The target was a tail fiber assembly protein from the Citrobacter freundii complex: MDSQFYWSPSLGGFLLASDKQIRLESSTWPADAVEINDAVAATFMSKPAVGQVLGNVNGEPAWVDAYQAGLPRDIDRQNRINTATQYIDSMQWRDKALTGRLGENDLKKYGQWIDYIDELKALDIAEPVTWPYMPE

The starting design was an 86-residue minibinder: SLTKKEIEEKLQKWLEGFKKGSEKLYKKFKKEGDEESIKKYLKENLEKGEEFSKNFPDKFQRKFMAGVVAIIAEFGKKIKKYKENN

In silico complex, binder last:
Amino acid sequence: MDSQFYWSPSLGGFLLASDKQIRLESSTWPADAVEINDAVAATFMSKPAVGQVLGNVNGEPAWVDAYQAGLPRDIDRQNRINTATQYIDSMQWRDKALTGRLGENDLKKYGQWIDYIDELKALDIAEPVTWPYMPE
Amino acid sequence: SLTKKEIEEKLQKWLEGFKKGSEKLYKKFKKEGDEESIKKYLKENLEKGEEFSKNFPDKFQRKFMAGVVAIIAEFGKKIKKYKENN
Repeated sequence: MDSQFYWSPSLGGFLLASDKQIRLESSTWPADAVEINDAVAATFMSKPAVGQVLGNVNGEPAWVDAYQAGLPRDIDRQNRINTATQYIDSMQWRDKALTGRLGENDLKKYGQWIDYIDELKALDIAEPVTWPYMPE
Repeated sequence: SLTKKEIEEKLQKWLEGFKKGSEKLYKKFKKEGDEESIKKYLKENLEKGEEFSKNFPDKFQRKFMAGVVAIIAEFGKKIKKYKENN
């Protein structure tokens, strides 16, 4: 009934309904955010298959081929960042940490995903790029 | 405006304070059994850390919050292991 997630076509990503007020206060809530079915959000917040990233196709979430020819590099980078961000959120590592269920391997994975996002943002996309591999 | 170095110093100081407070309450938990105080402190500081991080550019927020979560994981695991062994 009440959606826990929003989709923003302009961001190509998901937002938590519980974050809406703080994001509005910080001017980081996208104007185009719309409620989205929880099952659809769960599908596209899962880890993508090899060679796929989360994209925005006709205003809706979709898996898109990461090797898609002609995709502008800035859009491709943003898609990869959004996928990583949503995957981190879906894993609920913060709740696991609070309840002592976040082991050393999980904490290492969390750091690897953060580093992956930082690597993506550091790329010089004015030049052809080699995309860093998504953490396992 | 704050420089990169000033931002990093503020964030590190916050993390150091959080870790020290967590250690103090963990010692109290071991001595007195007061699990609720340390768990409440960890949860409150997750929320306070997220709020504090909003004062800084996005790239600092992610790395800082990873540090917050790491401290929580350290003490969450210590509490769980202590209860299993005692």

The site on the target was mostly helical. One stretch held W93, R94, A97, L98 and T99, a loop ran through G100, R101, L102 and G103, and a further helical stretch displayed L107, Y110, G111, I114, I117, D118 and K121. Much of this surface was hydrophobic, with charged side chains among the nonpolar ones.

Every structure and outcome here was computed by prediction, and none was measured in an experiment. Each variant was made from the best design so far and compared with it. The starting design itself could not be placed reliably on the target.

## Variant 1: A70F

A70F, in the binder's third helix, was flagged as probably looser in predicted binding than the starting design. The swap replaced a methyl group with a bulky aromatic side chain, but neither design had a dependable pose, so no contact could explain the loss. A70 stayed.

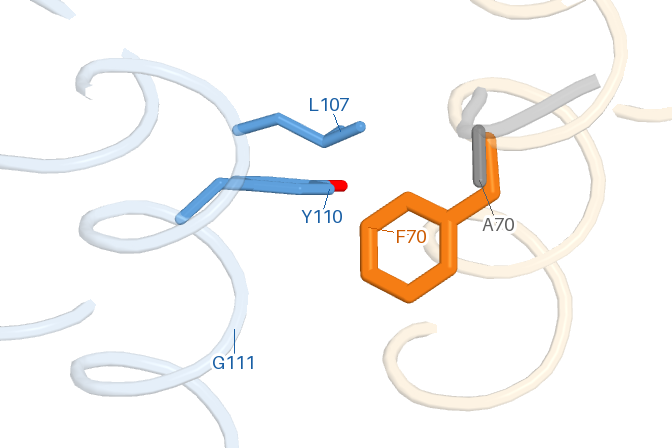
A70F is shown with the old side chain in gray, the new one in orange, and target residues L107, Y110 and G111 in blue. In every panel, a dashed line is a polar contact in that particular model; the text goes by what most predictions agree on, which may be fewer bonds.

## Variant 2: E51M and R62S

E51M in helix 2, paired with R62S in helix 3, was likely a wash for predicted binding. The swaps removed a negative and a positive charge, and the binder's placement remained uncertain. Each might have been harmless, or their effects might have cancelled. Neither was kept.

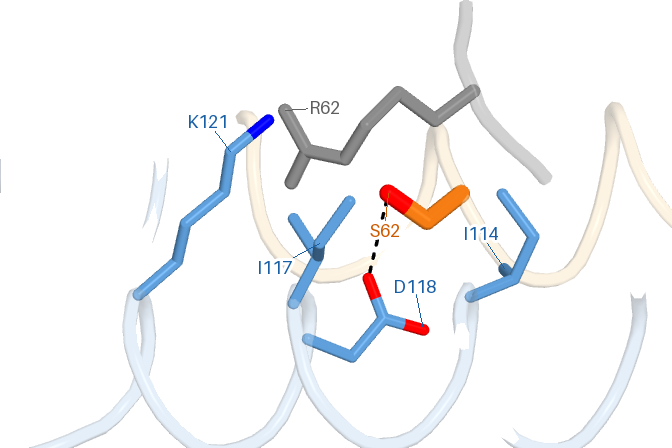
R62S is shown beside target residues I114, I117, D118 and K121.

## Variant 3: V69A

For this binder, V69A in helix 3 was predicted to hinder binding. Trimming valine to alanine removed hydrophobic surface, which may have mattered, though neither pose was firm enough to show where. V69 was retained.

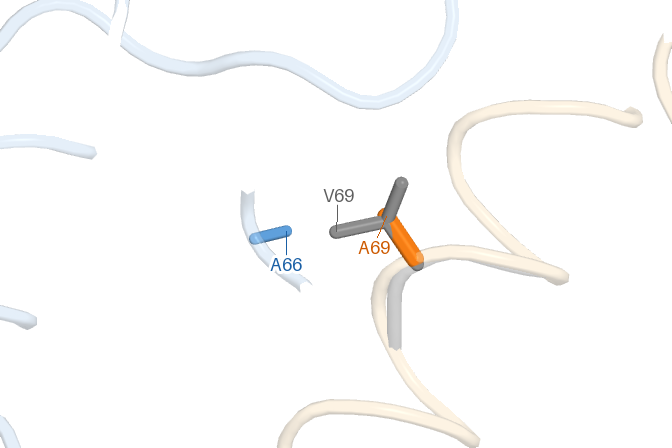
V69A is shown with the old binder laid onto the new pose, near the target's own A66.

## Variant 4: R62Q

In the R62Q variant, the modelled interaction with the target was weakened. Glutamine kept this helix 3 position polar but gave up arginine's charge and some of its reach. With both poses unsettled, the cause was unclear, and the swap was dropped.

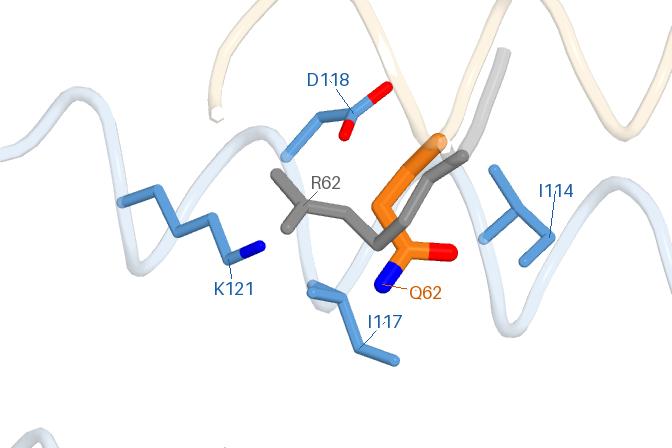
R62Q appears with target residues I114, I117, D118 and K121.

## Variant 5: A73V

As for A73V, the binder ended up with poorer predicted binding. Valine is larger than alanine and branches close to the backbone, which helices tend to disfavor. Either property could have hurt in helix 3, but there were no trustworthy contacts to decide between them. A73 stayed.

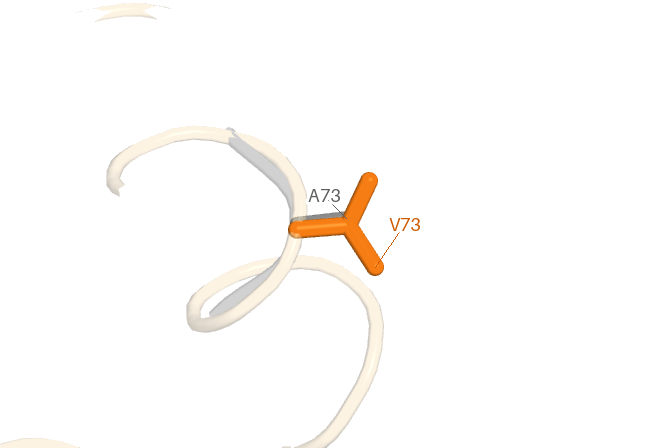
A73V is shown with the old binder laid onto the new pose and no target residue near enough to draw.

## Variant 6: D58K

D58K came out as probably looser in predicted binding than the starting design. It turned a negative charge in helix 3 into a positive one. Neither version docked convincingly enough to reveal a partner for that charge, and the starting design remained the best so far.

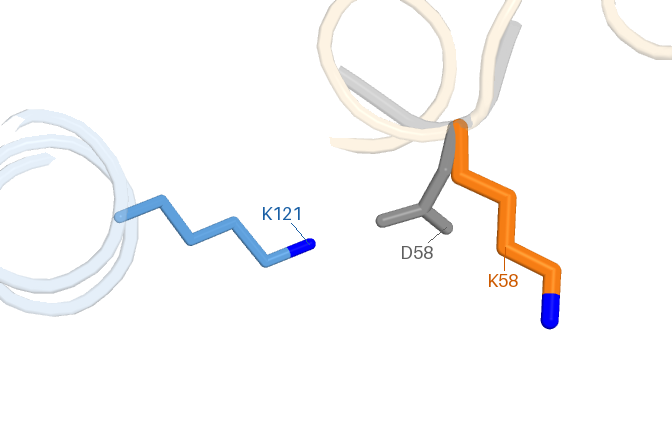
D58K is shown beside target residue K121.

## Variant 7: G76A

G76A was likely an improvement in predicted binding. The binder now took up a well-defined pose, in which A76 on helix 3 grazed the target's A97, L98 and G100. Such light contact seemed an incomplete explanation. Alanine favors a helix much more than flexible glycine does, so the swap may also have steadied the binding surface. G76A was carried forward.

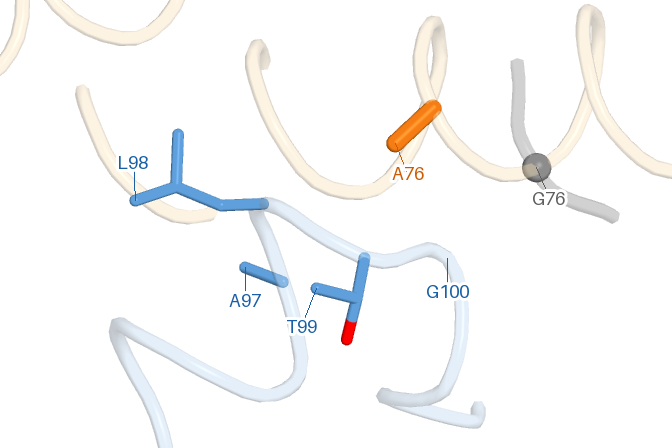
G76A appears with target residues A97, L98, T99 and G100.

## Variant 8: R62P and I72P

For this binder, R62P and I72P together were predicted to hinder binding severely. R62 had rested against the target's I114, I117 and K121 and formed a salt bridge with D118, despite lying near K121's like charge. I72 had packed against the target's A97 and L98.

With the prolines, the defined pose was lost. Proline lacks the backbone hydrogen that a helix uses for bonding, so the pair probably distorted helix 3 while also removing useful side chains. The blame could not be divided, and both were discarded.

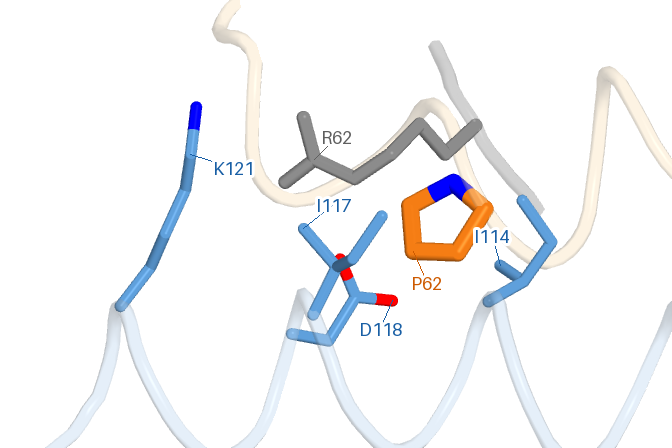
R62P is shown with the variant laid onto the earlier design's pose, beside target residues I114, I117, D118 and K121.

## Variant 9: F75Y and K77Q

In the variant with F75Y and K77Q, both in helix 3, the computed interaction was strengthened. Position 75 made no consistent contact with the target before or after. K77 had lain against the target's G100, and Q77 kept that contact while adding a hydrogen bond to the backbone of L102.

Loops often leave backbone groups free for an amide such as glutamine's to pair with. That made K77Q a plausible contributor, but neither swap was tried alone. Both were carried forward.

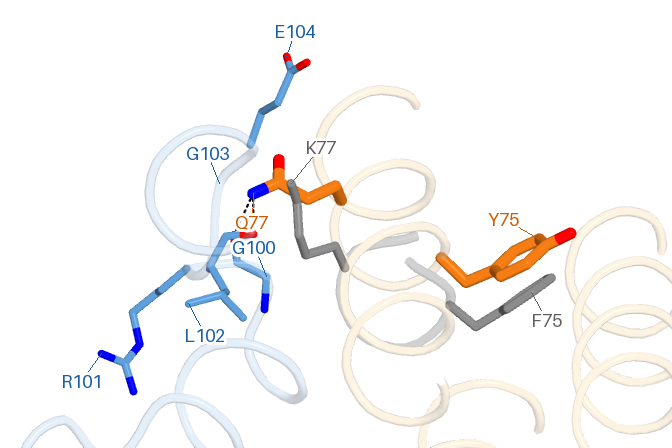
K77Q and F75Y are shown with target residues G100, R101, L102, G103 and E104.

## Variant 10: A73L

As for A73L, the binder was predicted to bind far worse than the best design so far. A73 had nestled against the target's L102 and L107, whereas the leucine version had no reliable placement. As valine had also done poorly here, the likely lesson was that helix 3 lay too close to the target to fit a larger side chain. A73 stayed.

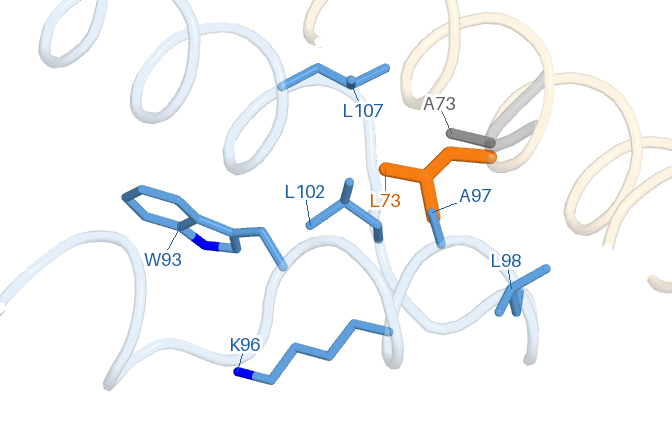
A73L is shown with the variant laid onto the earlier design's pose, among target residues W93, K96, A97, L98, L102 and L107.

## Variant 11: A70I

A70I was flagged as probably far looser in predicted binding. A70 had only brushed the target's L107, and with isoleucine the pose became uncertain. Together with A70F, this suggested that a light contact need not mean there is space to fill. The swap was dropped.

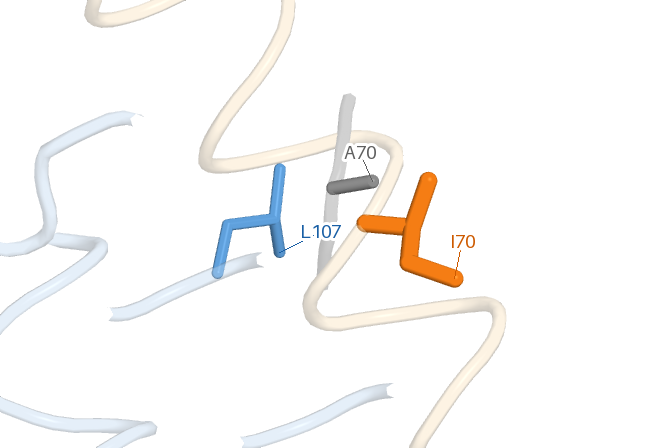
A70I is shown beside target residue L107.

## Variant 12: Q77A

Q77A was likely a setback for predicted binding. Alanine lost both the packing against the target's G100 and the hydrogen bond to the L102 backbone. Farther along the helix, the binder's R62 also stopped packing against the target's K121. Glutamine's reach and polar tip thus appeared useful, although this comparison did not settle its advantage over the original lysine. Q77 was kept.

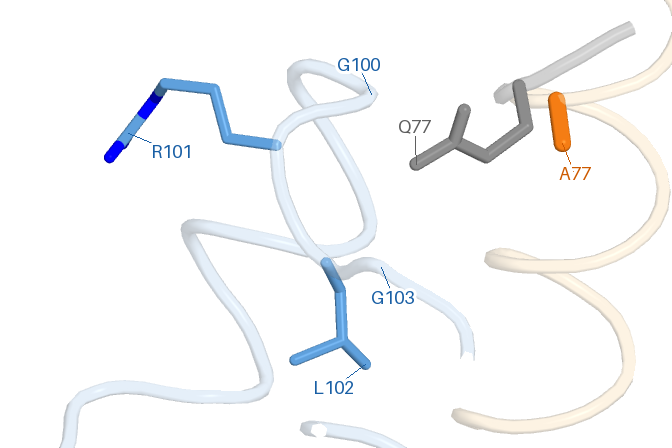
Q77A appears with target residues G100, R101, L102 and G103.

## Variant 13: K63V

For this binder, K63V in helix 3 was predicted to hinder binding greatly. K63 had just skimmed the target's I114, D115 and D118, yet the valine version could not be placed with confidence. Those faint contacts did not explain so large a loss. Removing a positive charge near two aspartates, or introducing a poorer helix former, may have contributed. K63 stayed.

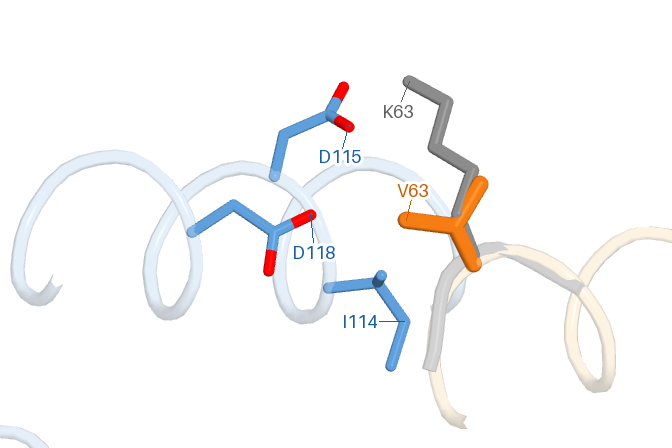
K63V is shown beside target residues I114, D115 and D118.

## Variant 14: A76L

In the A76L variant, the modelled interaction was greatly weakened. Alanine's light touch on the target's A97, L98 and G100 gave way to an unresolved pose. Alanine had now outperformed both glycine and leucine, suggesting that this position needed helix support with very little bulk. A76 was retained.

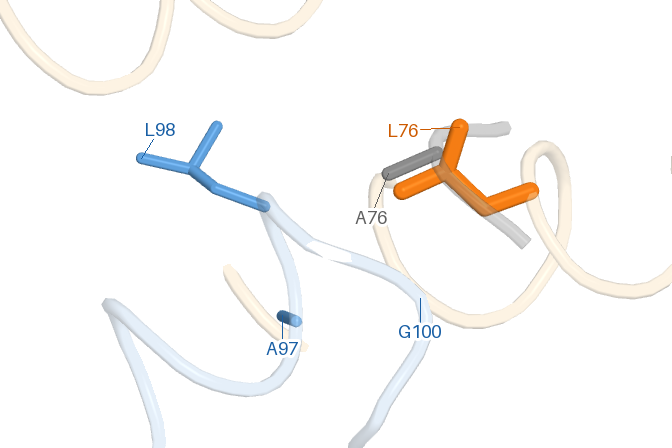
A76L appears with target residues A97, L98 and G100.

## Variant 15: R62H

As for R62H, the binder ended up with weaker predicted binding. Histidine only grazed the target's I114, I117, D118 and K121, giving up arginine's closer packing and its salt bridge to D118. Being shorter and mostly neutral, it probably could not do either job well. R62 stayed.

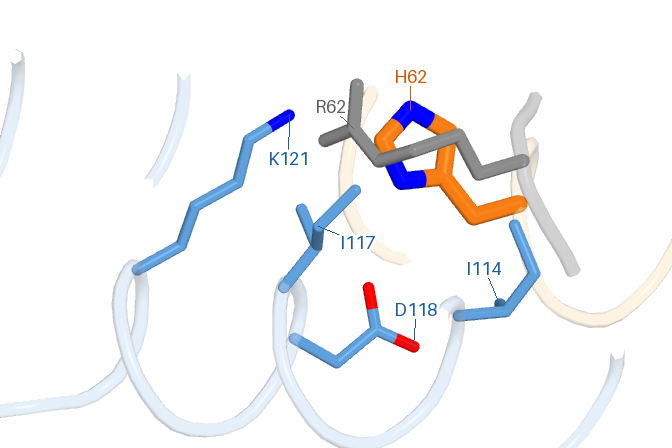
R62H is shown beside target residues I114, I117, D118 and K121.

## Variant 16: R62V

R62V came out as probably far looser in predicted binding. Where arginine had spanned the target's I114 and I117 and paired with D118, valine left no dependable pose. A short hydrophobic side chain seemed insufficient, and the swap was dropped.

Length and charge together could account for the losses at this position. R62S had shown no clear cost, but it came alongside E51M and before the binder had a settled pose.

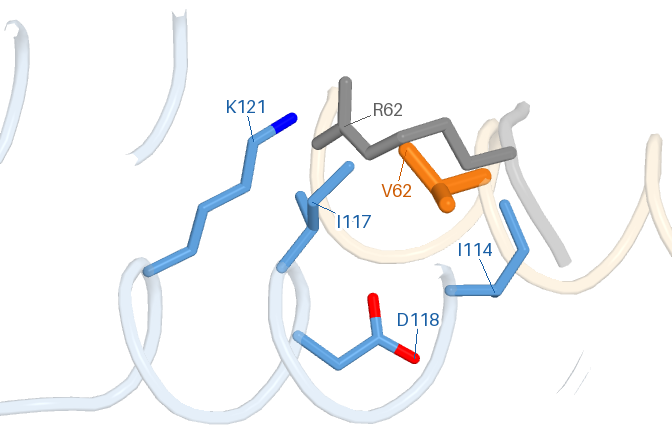
R62V appears with target residues I114, I117, D118 and K121.

## Variant 17: K43W and A73M

K43W in helix 2, combined with A73M in helix 3, was likely a major setback for predicted binding. K43 had brushed the target's L98, and A73 had sat against L102 and L107. Afterward, the binder's position was uncertain. Crowding at position 73 would fit the valine and leucine results, but the tryptophan could also have been responsible. Neither swap was kept.

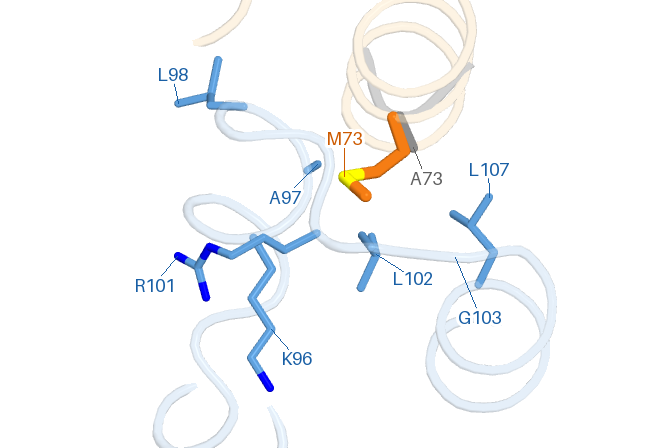
A73M is shown with the variant laid onto the earlier design's pose, among target residues K96, A97, L98, R101, L102, G103 and L107.

## Variant 18: A66L

For this binder, A66L in helix 3 was predicted to help binding greatly. The binder's A66 had packed against the target's Y110 alone, while leucine also reached G111 and I114. Glycine has no side chain, so G111 probably left a hollow between its hydrophobic neighbors that leucine could fill.

Elsewhere, the binder's A73 gained packing against the target's A97, and the binder's L46 lost its packing against L98, suggesting a small shift in the fit. A66L was kept.

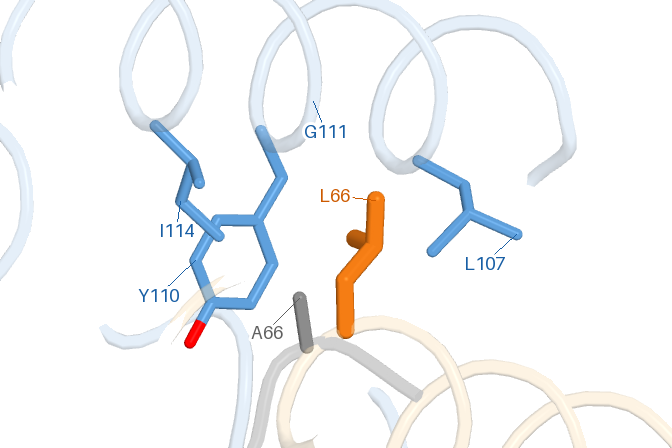
A66L is shown beside target residues L107, Y110, G111 and I114.

## The final design and what the target wanted

The best design overall carried A66L, F75Y, G76A and K77Q: SLTKKEIEEKLQKWLEGFKKGSEKLYKKFKKEGDEESIKKYLKENLEKGEEFSKNFPDKFQRKFMLGVVAIIAEYAQKIKKYKENN

It was predicted to bind far better than the starting design, with a confidently modelled interface.

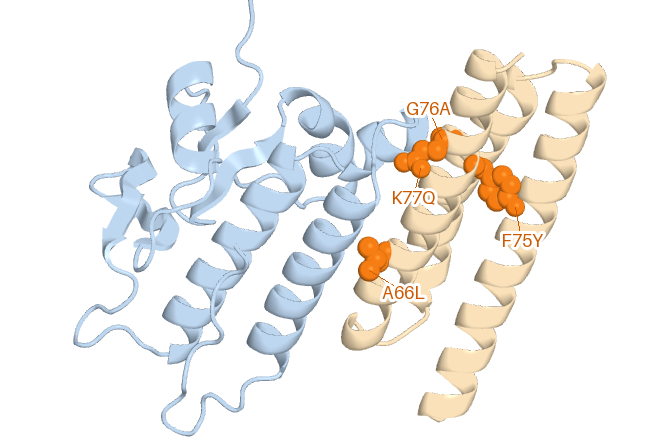
The whole final complex is shown with the target in pale blue, the binder in pale orange, and side chains that differ from the start as orange spheres.

The predictions favored an interface carried mainly by binder helix 3, with hydrophobic side chains at its center: L66 against the target's Y110, G111 and I114, V69 against Y110, and I72 against A97 and L98. Beside these, they favored alanine at binder positions 70, 73 and 76. A70 met the target's L107, and A73 fitted against A97 and L102.

Polar contacts framed this center. At one end of the helix, the predictions favored an acidic D58 paired with the target's K121, and a long, positive R62 lying across I114 and I117 and pairing with D118. At the other, they favored Q77, hydrogen bonded to the target's loop backbone at L102. From helix 2, L46 packed against the target's R94 and E50 formed a salt bridge with it, though neither position was varied.

The predictions argued against enlarging binder positions 70, 73 or 76, trimming V69 or Q77, reversing the charge at D58, shortening R62, replacing K63 with valine, or putting prolines in helix 3. They favored added hydrophobic bulk at position 66, where the target appeared to have room for it.